# Refining a minibinder against a DUF402 protein

The target was a DUF402 domain-containing protein from Paenibacillaceae, possibly a single domain of it. Its binding site consisted mostly of strands and loops, mixing many acidic side chains with several aromatic ones.

Target sequence: MSEFSESYHLKTDKQQIVVELIKGSNKQGYVFPEKNGWVTFILKGQAFNIDESIISLNPSVLIHYIYAEDHGWDLRIFNKSEIAFEYGCNWTEEIQIEKSHFDLYFLNELIISQGNSTDGIESLFDIDEDIFDLDEPPAFLIAQKLGLTYYEWLSEDYIDLSDLAENILLVD

Starting 82-residue minibinder: GEWVDLLAWVDKVKGGDVYAVTLVDLDTGKIYRGKGTVDEDDDDDTLTVTAYNSRNESLTVELDIDDFDFDDDDPVPVRVRR

Modelled complex:
């Protein structure tokens, strides 16, 4: 049984901006407390697709983050309605990497804005024989570099609100 | 319609009847991910999933859950018409 995580992260200081984004998009979801200038949210009914209404109303920088245990991960970053970074990989025996919009300069600026080093970032997106020797998956290392807090094992399918961060808002 | 040859992985998601699907297009290397459920009342454990790649392009597949060994990480070859 594998675990899958899917989350959105809006670059903002205010939870309420995310609440308004979700409501304005006619969606429902859960909004996490602000940490490090990011507000994390998950949408009800999300299924790894990019929600186009959320993207069309995006007021800032928005991350769509997927981690698929045993398979790989996806990272998409939007600057308002424009794609700024796209990456996907599948690391089973049929290793596949997709770098259709791989703007490392944009990604590195976000990492630098968090006060974090960009050393070795590019190698975390390449799959080789040593990837399985890392203490943490590349997906988690990149999330940490970006300053994300709520990225591990987030899924609408098995979220347990009683064990999660305080001050999670429900948009229904 | 054009035929697409895929490798498919299906995983049972913790805590429910939800299945996560990963598809790889053998010609392009594009990766698609989706979720679906199986109706336990059906005689044929068919999983219909719309899966999305990094550019939000989609493929819809019908998978027979009985073709997958959840103790084994081997993919199942699948062919769909776009």
């Amino acid at each position: 049984m594998s675990e899958f995580s899917e989350s959105y992260h809006l670059k903002t200081d205010k939870q309420q901006i995310v609440v308004e984004l979700i409501k304005g998009s006619n969606k429902q979801g859960y909004v996490f407390p602000e940490k490090n200038g990011w507000v994390t949210f998950i949408l009800k009914g999300q299924a790894f697709n990019i929600d186009e209404s959320i993207i069309s109303l995006n007021p800032s920088v928005l991350i769509h983050y997927i981690y698929a245990e045993d398979h790989g991960w996806d990272l998409r970053i939007f600057n308002k309605s424009e794609i700024a970074f796209e990456y996907g990989c599948n690391w089973t025996e049929e290793i596949q990497i997709e770098k259709s919009h791989f703007d490392l300069y944009f990604l590195n600026e976000l990492i630098i804005s968090q006060g974090n080093s960009t050393d070795g970032i590019e190698s975390l997106f390449d799959i080789d024989e040593d990837i399985f020797d890392l203490d943490e998956p590349p997906a988690f290392l990149i999330a940490q570099k970006l300053g994300l807090t709520y990225y591990e094992w987030l899924s609408e399918d098995y979220i347990d609100l009683s064990d999660l961060a305080e001050n999670i808002l429900l948009v229904d | 319609g054009e035929w697409v040859d895929l490798l498919a992985w299906v995983d049972k998601v913790k805590g429910g009847d939800v299945y996560a699907v990963t598809l790889v297009d053998l010609d392009t290397g594009k990766i698609y991910r989706g979720k679906g459920t199986v109706d336990e009342d059906d005689d044929d454990d068919t999983l219909t999933v719309t899966a999305y790649n990094s550019r939000n392009e989609s493929l819809t597949v019908e998978l027979d859950i009985d073709d997958f060994d959840f103790d084994d990480d081997d993919p199942v070859p699948v062919r769909v018409r776009r």

All structures here were predicted, and every binding outcome was computed from the modelled interface rather than measured. Each candidate was made from, and compared with, the best design so far, called the template.

## 1. Tyr52Arg

Tyr52Arg, in the binder's fourth strand, was expected to reduce affinity sharply. The tyrosine had rested against target Asn49, whereas the arginine candidate could not be placed reliably. A flat ring may suit that spot better than a flexible, charged chain.

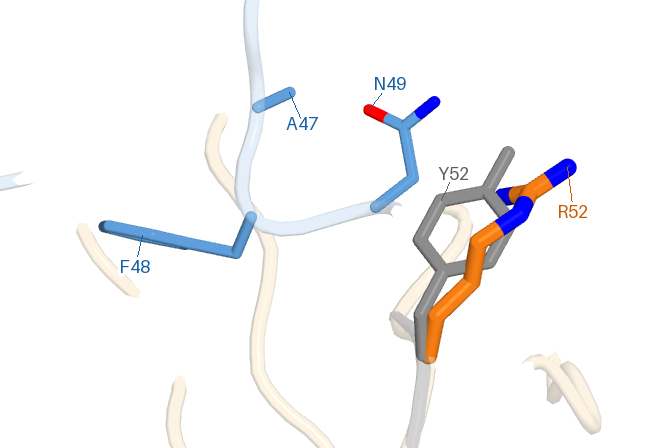
Tyr52Arg overlaid on the template's pose near target Ala47, Phe48 and Asn49, with the old side chain gray, the new one orange and target residues blue. Here and below, any dashes link polar atoms that lie close in one sampled model; the text goes by what most predictions agree on, which may be fewer bonds.

## 2. Arg55Glu

The loop mutation Arg55Glu was expected to reduce affinity. Arginine had grazed target Glu86 and Ser100, while glutamate brushed only Ser100. Hydrogen bonds to target Arg76 and Glu52 disappeared elsewhere. A negative charge was probably unwelcome in this acidic neighborhood.

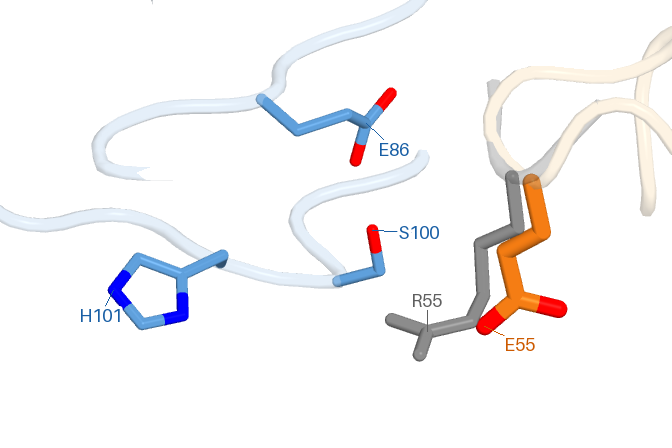
Arg55Glu beside target Glu86, Ser100 and His101.

## 3. Gly15Asn

Gly15Asn, in another loop, was expected to enhance affinity, and this candidate became the template. Both residues only skimmed target Met1. Binder Thr22 gained packing and a hydrogen bond with target His71, but other contacts were lost, leaving no clear explanation.

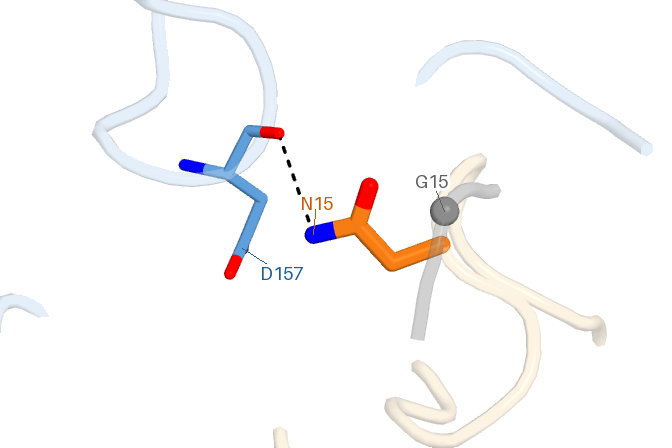
Gly15Asn with target Asp157.

## 4. Val24Tyr

In the second strand, Val24Tyr was expected to enhance affinity and was carried forward. Valine had lain against target Asn90 and Gln96; tyrosine instead hydrogen-bonded to target Glu94. Its length and hydroxyl group plausibly let it engage a carboxylate beyond valine's reach.

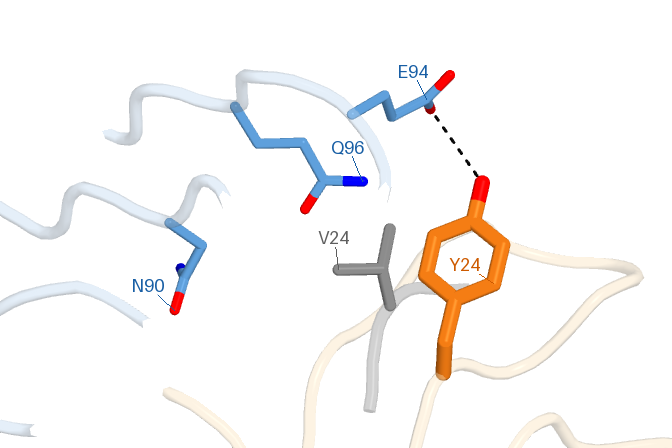
Val24Tyr among target Asn90, Glu94 and Gln96.

## 5. Lys14Arg

With the loop mutation Lys14Arg, reduced affinity was expected. Lysine had made only glancing contact with target Met1 and Asp157, whereas arginine settled against Met1 and Tyr158. However, the backbone hydrogen bond between binder Lys12 and target Ser2 vanished, so fitting the larger group may have disturbed the adjoining strand.

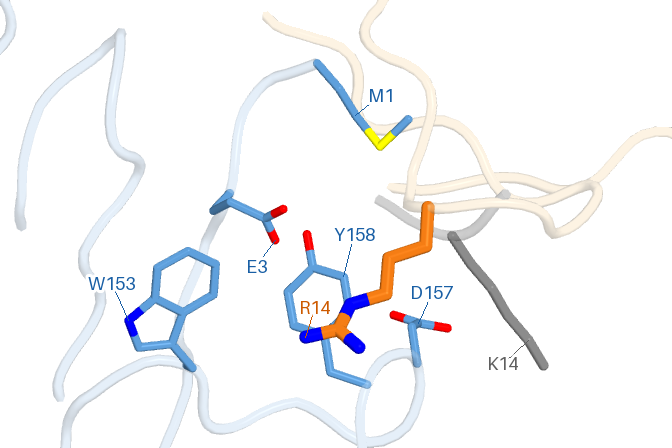
Lys14Arg near target Met1, Glu3, Trp153, Asp157 and Tyr158.

## 6. Ile31Val and Lys35Ala

Together, the third-strand mutations Ile31Val and Lys35Ala were expected to reduce affinity greatly. Valine preserved isoleucine's contact with target Asn90. Alanine still touched target Phe48 but lacked lysine's salt bridge to Asp157 and its hydrogen bonds to Ser155 and the Gln46 backbone. That loss was a plausible cause, though this candidate could not separate the two mutations.

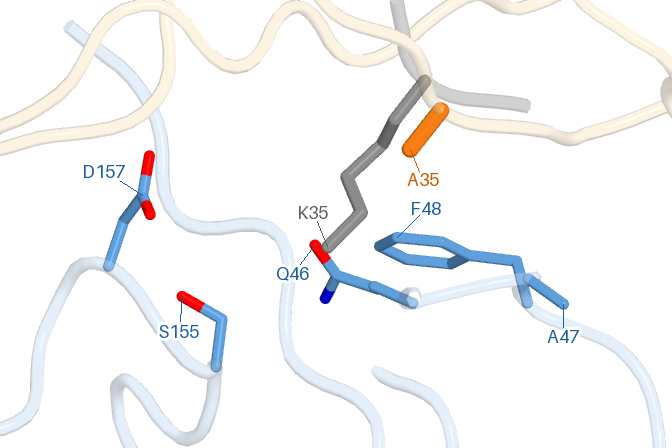
Lys35Ala facing target Gln46, Phe48, Ser155 and Asp157.

## 7. Ile31Ala

Ile31Ala was expected to leave affinity about the same, and the template stayed. Even alanine reached target Asn90, while contacts elsewhere came and went. Bulk at binder position 31 seemed dispensable, which pointed toward Lys35Ala as the costly mutation in the previous pair.

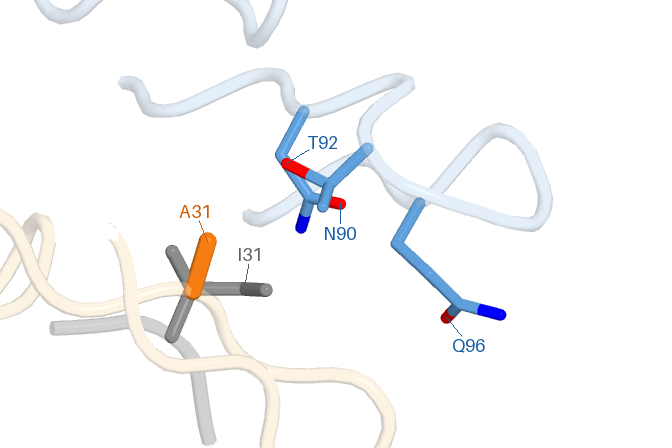
Ile31Ala beside target Asn90, Thr92 and Gln96.

## 8. Val13Asn

Val13Asn, in the loop after the first strand, was expected to reduce affinity substantially. Valine had touched target Phe4 and Tyr158, but asparagine kept only Tyr158. Binder Asp11 also sat close to the like-charged target Asp70. Valine's compact, branched shape may have helped position this stretch of chain.

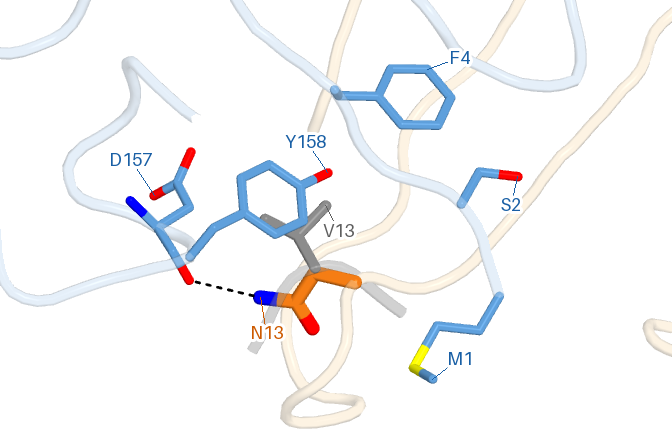
Val13Asn near target Phe4, Asp157 and Tyr158.

## 9. Arg33Lys

For Arg33Lys, in the third strand, the expectation was reduced affinity. Lysine retained the packing against target Phe48 and the salt bridge with Asp74, but dropped a hydrogen bond to Asn90. Charge alone was apparently insufficient; arginine's broad, flat guanidinium group may fit this surface better.

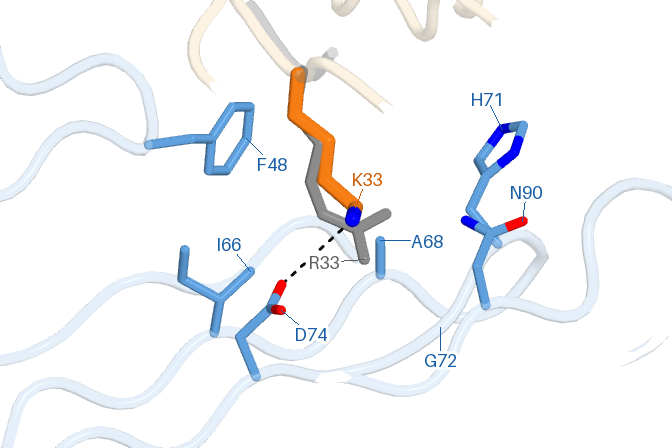
Arg33Lys among target Phe48, His71, Asp74 and Asn90.

## 10. Trp9Tyr and Lys12Pro

Pairing Trp9Tyr with Lys12Pro in the first strand was expected to enhance affinity, and both entered the template. Tyrosine kept tryptophan's contacts with target His71, Thr92 and Glu93 and added a hydrogen bond to Glu93. Proline maintained the backbone hydrogen bond with target Ser2 and may have stiffened the chain. Neither mutation was tested alone, so either or both could have been responsible.

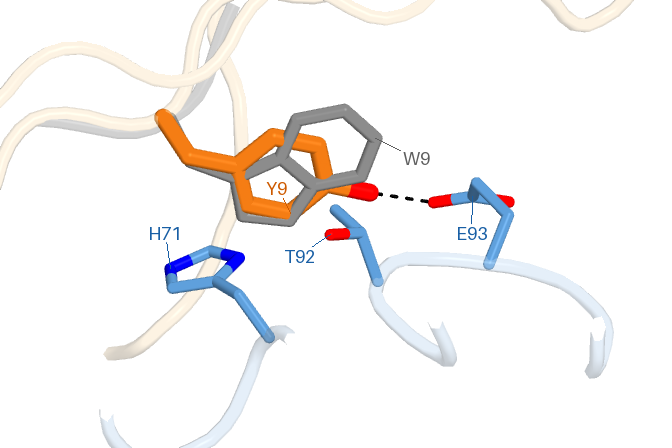
Trp9Tyr against target His71, Thr92 and Glu93.

## 11. Val13Thr

Val13Thr was expected to enhance affinity and joined the template. Of valine's contacts with target Phe4, Asp157 and Tyr158, threonine kept only the last. Its neighbors gained, however: binder Lys14 met target Tyr158, and binder Asn15 hydrogen-bonded to the backbone of target Asp157.

Asparagine at position 13 had also lost target Phe4, so that contact could not explain the opposite outcomes. Threonine shares valine's branching at the beta carbon, which may have preserved a useful loop shape while adding polarity.

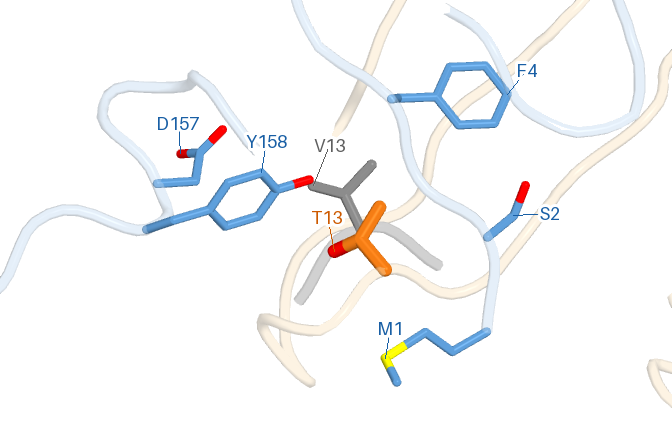
Val13Thr near target Phe4, Asp157 and Tyr158.

## 12. Arg55Lys

Essentially unchanged affinity was expected from Arg55Lys, which was not adopted. Arginine had only brushed target Glu86, Glu98 and Ser100, and lysine made no lasting contact. Alongside Arg55Glu, this suggested that charge mattered more here than precise fit.

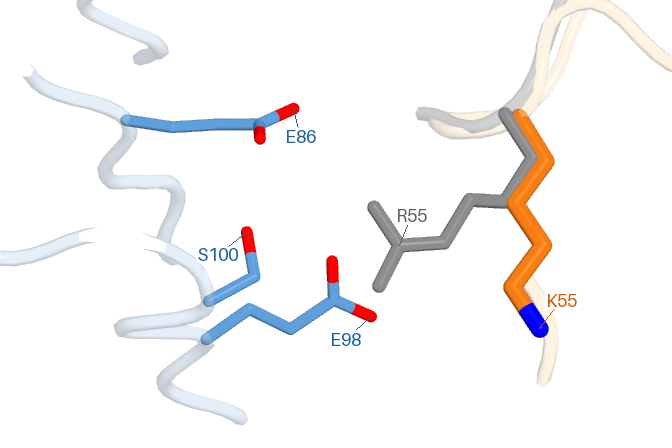
Arg55Lys with target Glu86, Glu98 and Ser100.

## 13. Arg33Ser and Lys35Arg

The combination of Arg33Ser and Lys35Arg was expected to reduce affinity severely. Both positions still touched target Phe48, but serine gave up the salt bridge to target Asp74. The new arginine formed salt bridges with target Glu156 and Asp157 while losing lysine's hydrogen bonds to Gln46 and Ser155. The added ion pair apparently could not compensate, although each mutation's share remained unknown.

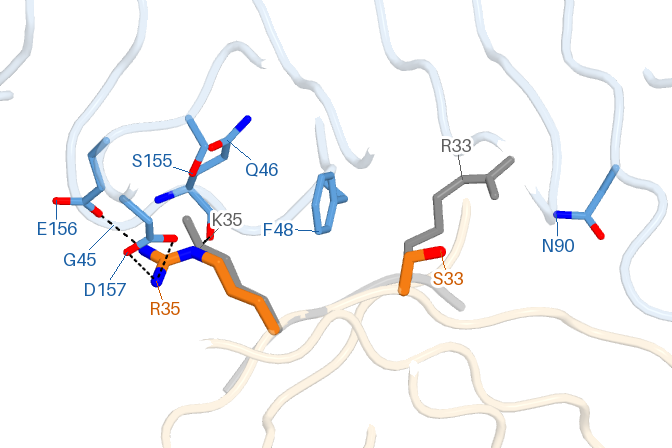
Arg33Ser and Lys35Arg near target Gln46, Phe48, Ser155, Glu156 and Asp157.

## 14. Arg33Glu

A large reduction in affinity was expected from Arg33Glu. Contact with target Phe48 disappeared, and the salt bridge to Asp74 gave way to two neighboring negative charges. Glutamate did hydrogen-bond to target Asn90, but repulsion and lost packing probably outweighed that bond.

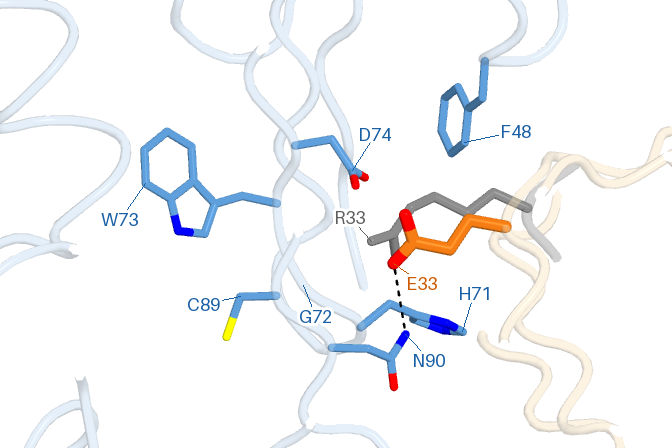
Arg33Glu among target Phe48, His71, Asp74 and Asn90.

## 15. Pro75Tyr

Pro75Tyr, in a loop near the binder's C-terminus, was expected to reduce affinity strongly. Proline had scarcely reached target Glu93, and tyrosine found no stable partner. Elsewhere, binder Tyr24 lost its hold on target Glu94, and binder Tyr9 left target His71. The effect was probably indirect, with proline's rigidity helping to position other interface residues.

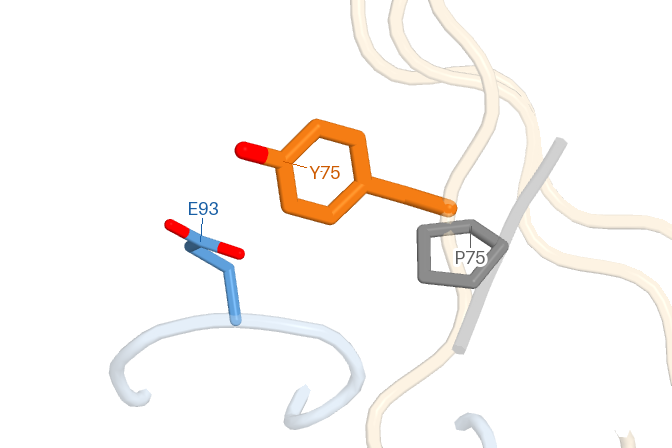
Pro75Tyr beside target Glu93.

## 16. Lys35Glu

Lys35Glu was expected to reduce affinity steeply. Lysine's interactions with target Gln46, Phe48, Ser155 and Asp157 shrank to simple packing against Gln46, and the binder took a different pose. A carboxylate cannot replace lysine as a hydrogen-bond donor, and it was likely repelled by target Asp157.

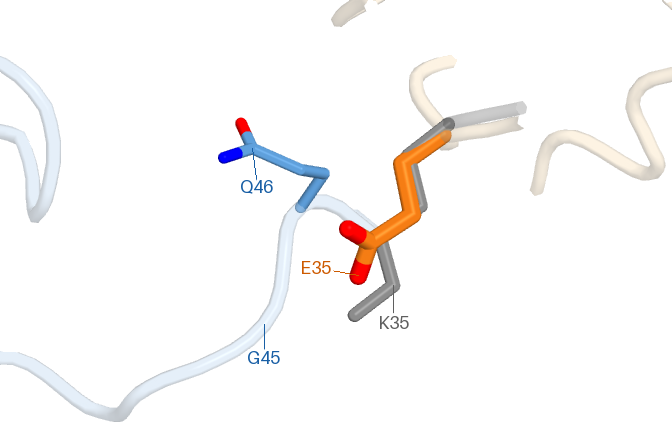
Lys35Glu near target Gly45 and Gln46, with the template overlaid on the new pose.

## The resulting design

Candidate 11 was the best overall, carrying Trp9Tyr, Lys12Pro, Val13Thr, Gly15Asn and Val24Tyr. Together these mutations were expected to enhance affinity greatly over the start, and the interface was predicted with confidence.

Final sequence: GEWVDLLAYVDPTKNGDVYAVTLYDLDTGKIYRGKGTVDEDDDDDTLTVTAYNSRNESLTVELDIDDFDFDDDDPVPVRVRR

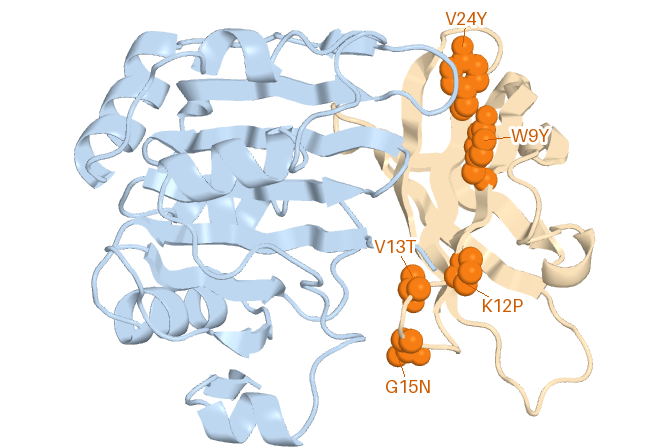
The final complex, with the target pale blue, the binder pale orange and side chains that differ from the start as orange spheres.

## What this target wants from a binder

The predictions favored two positive anchors on the binder's third strand, both resting against target Phe48. Arginine at position 33 paired with target Asp74, while lysine at 35 linked target Asp157, Ser155 and the Gln46 backbone.

They also favored tyrosines: at binder positions 9 and 24 for hydrogen bonds to target Glu93 and Glu94, and at 52 against target Asn49. The evidence for binder Tyr9 came only together with Pro12. Near target Asp157 and Tyr158, the preferred binder loop had a beta-branched residue at 13, with threonine ahead of valine, followed by lysine and asparagine. Binder position 31 tolerated alanine, and 55 accepted either arginine or lysine.

The predictions argued against acidic residues at binder positions 33, 35 and 55, asparagine at 13, arginine at 52, and tyrosine in place of Pro75. Even exchanging lysine and arginine at 14 or 33 was expected to reduce affinity, suggesting that those positions needed a particular shape as well as a positive charge.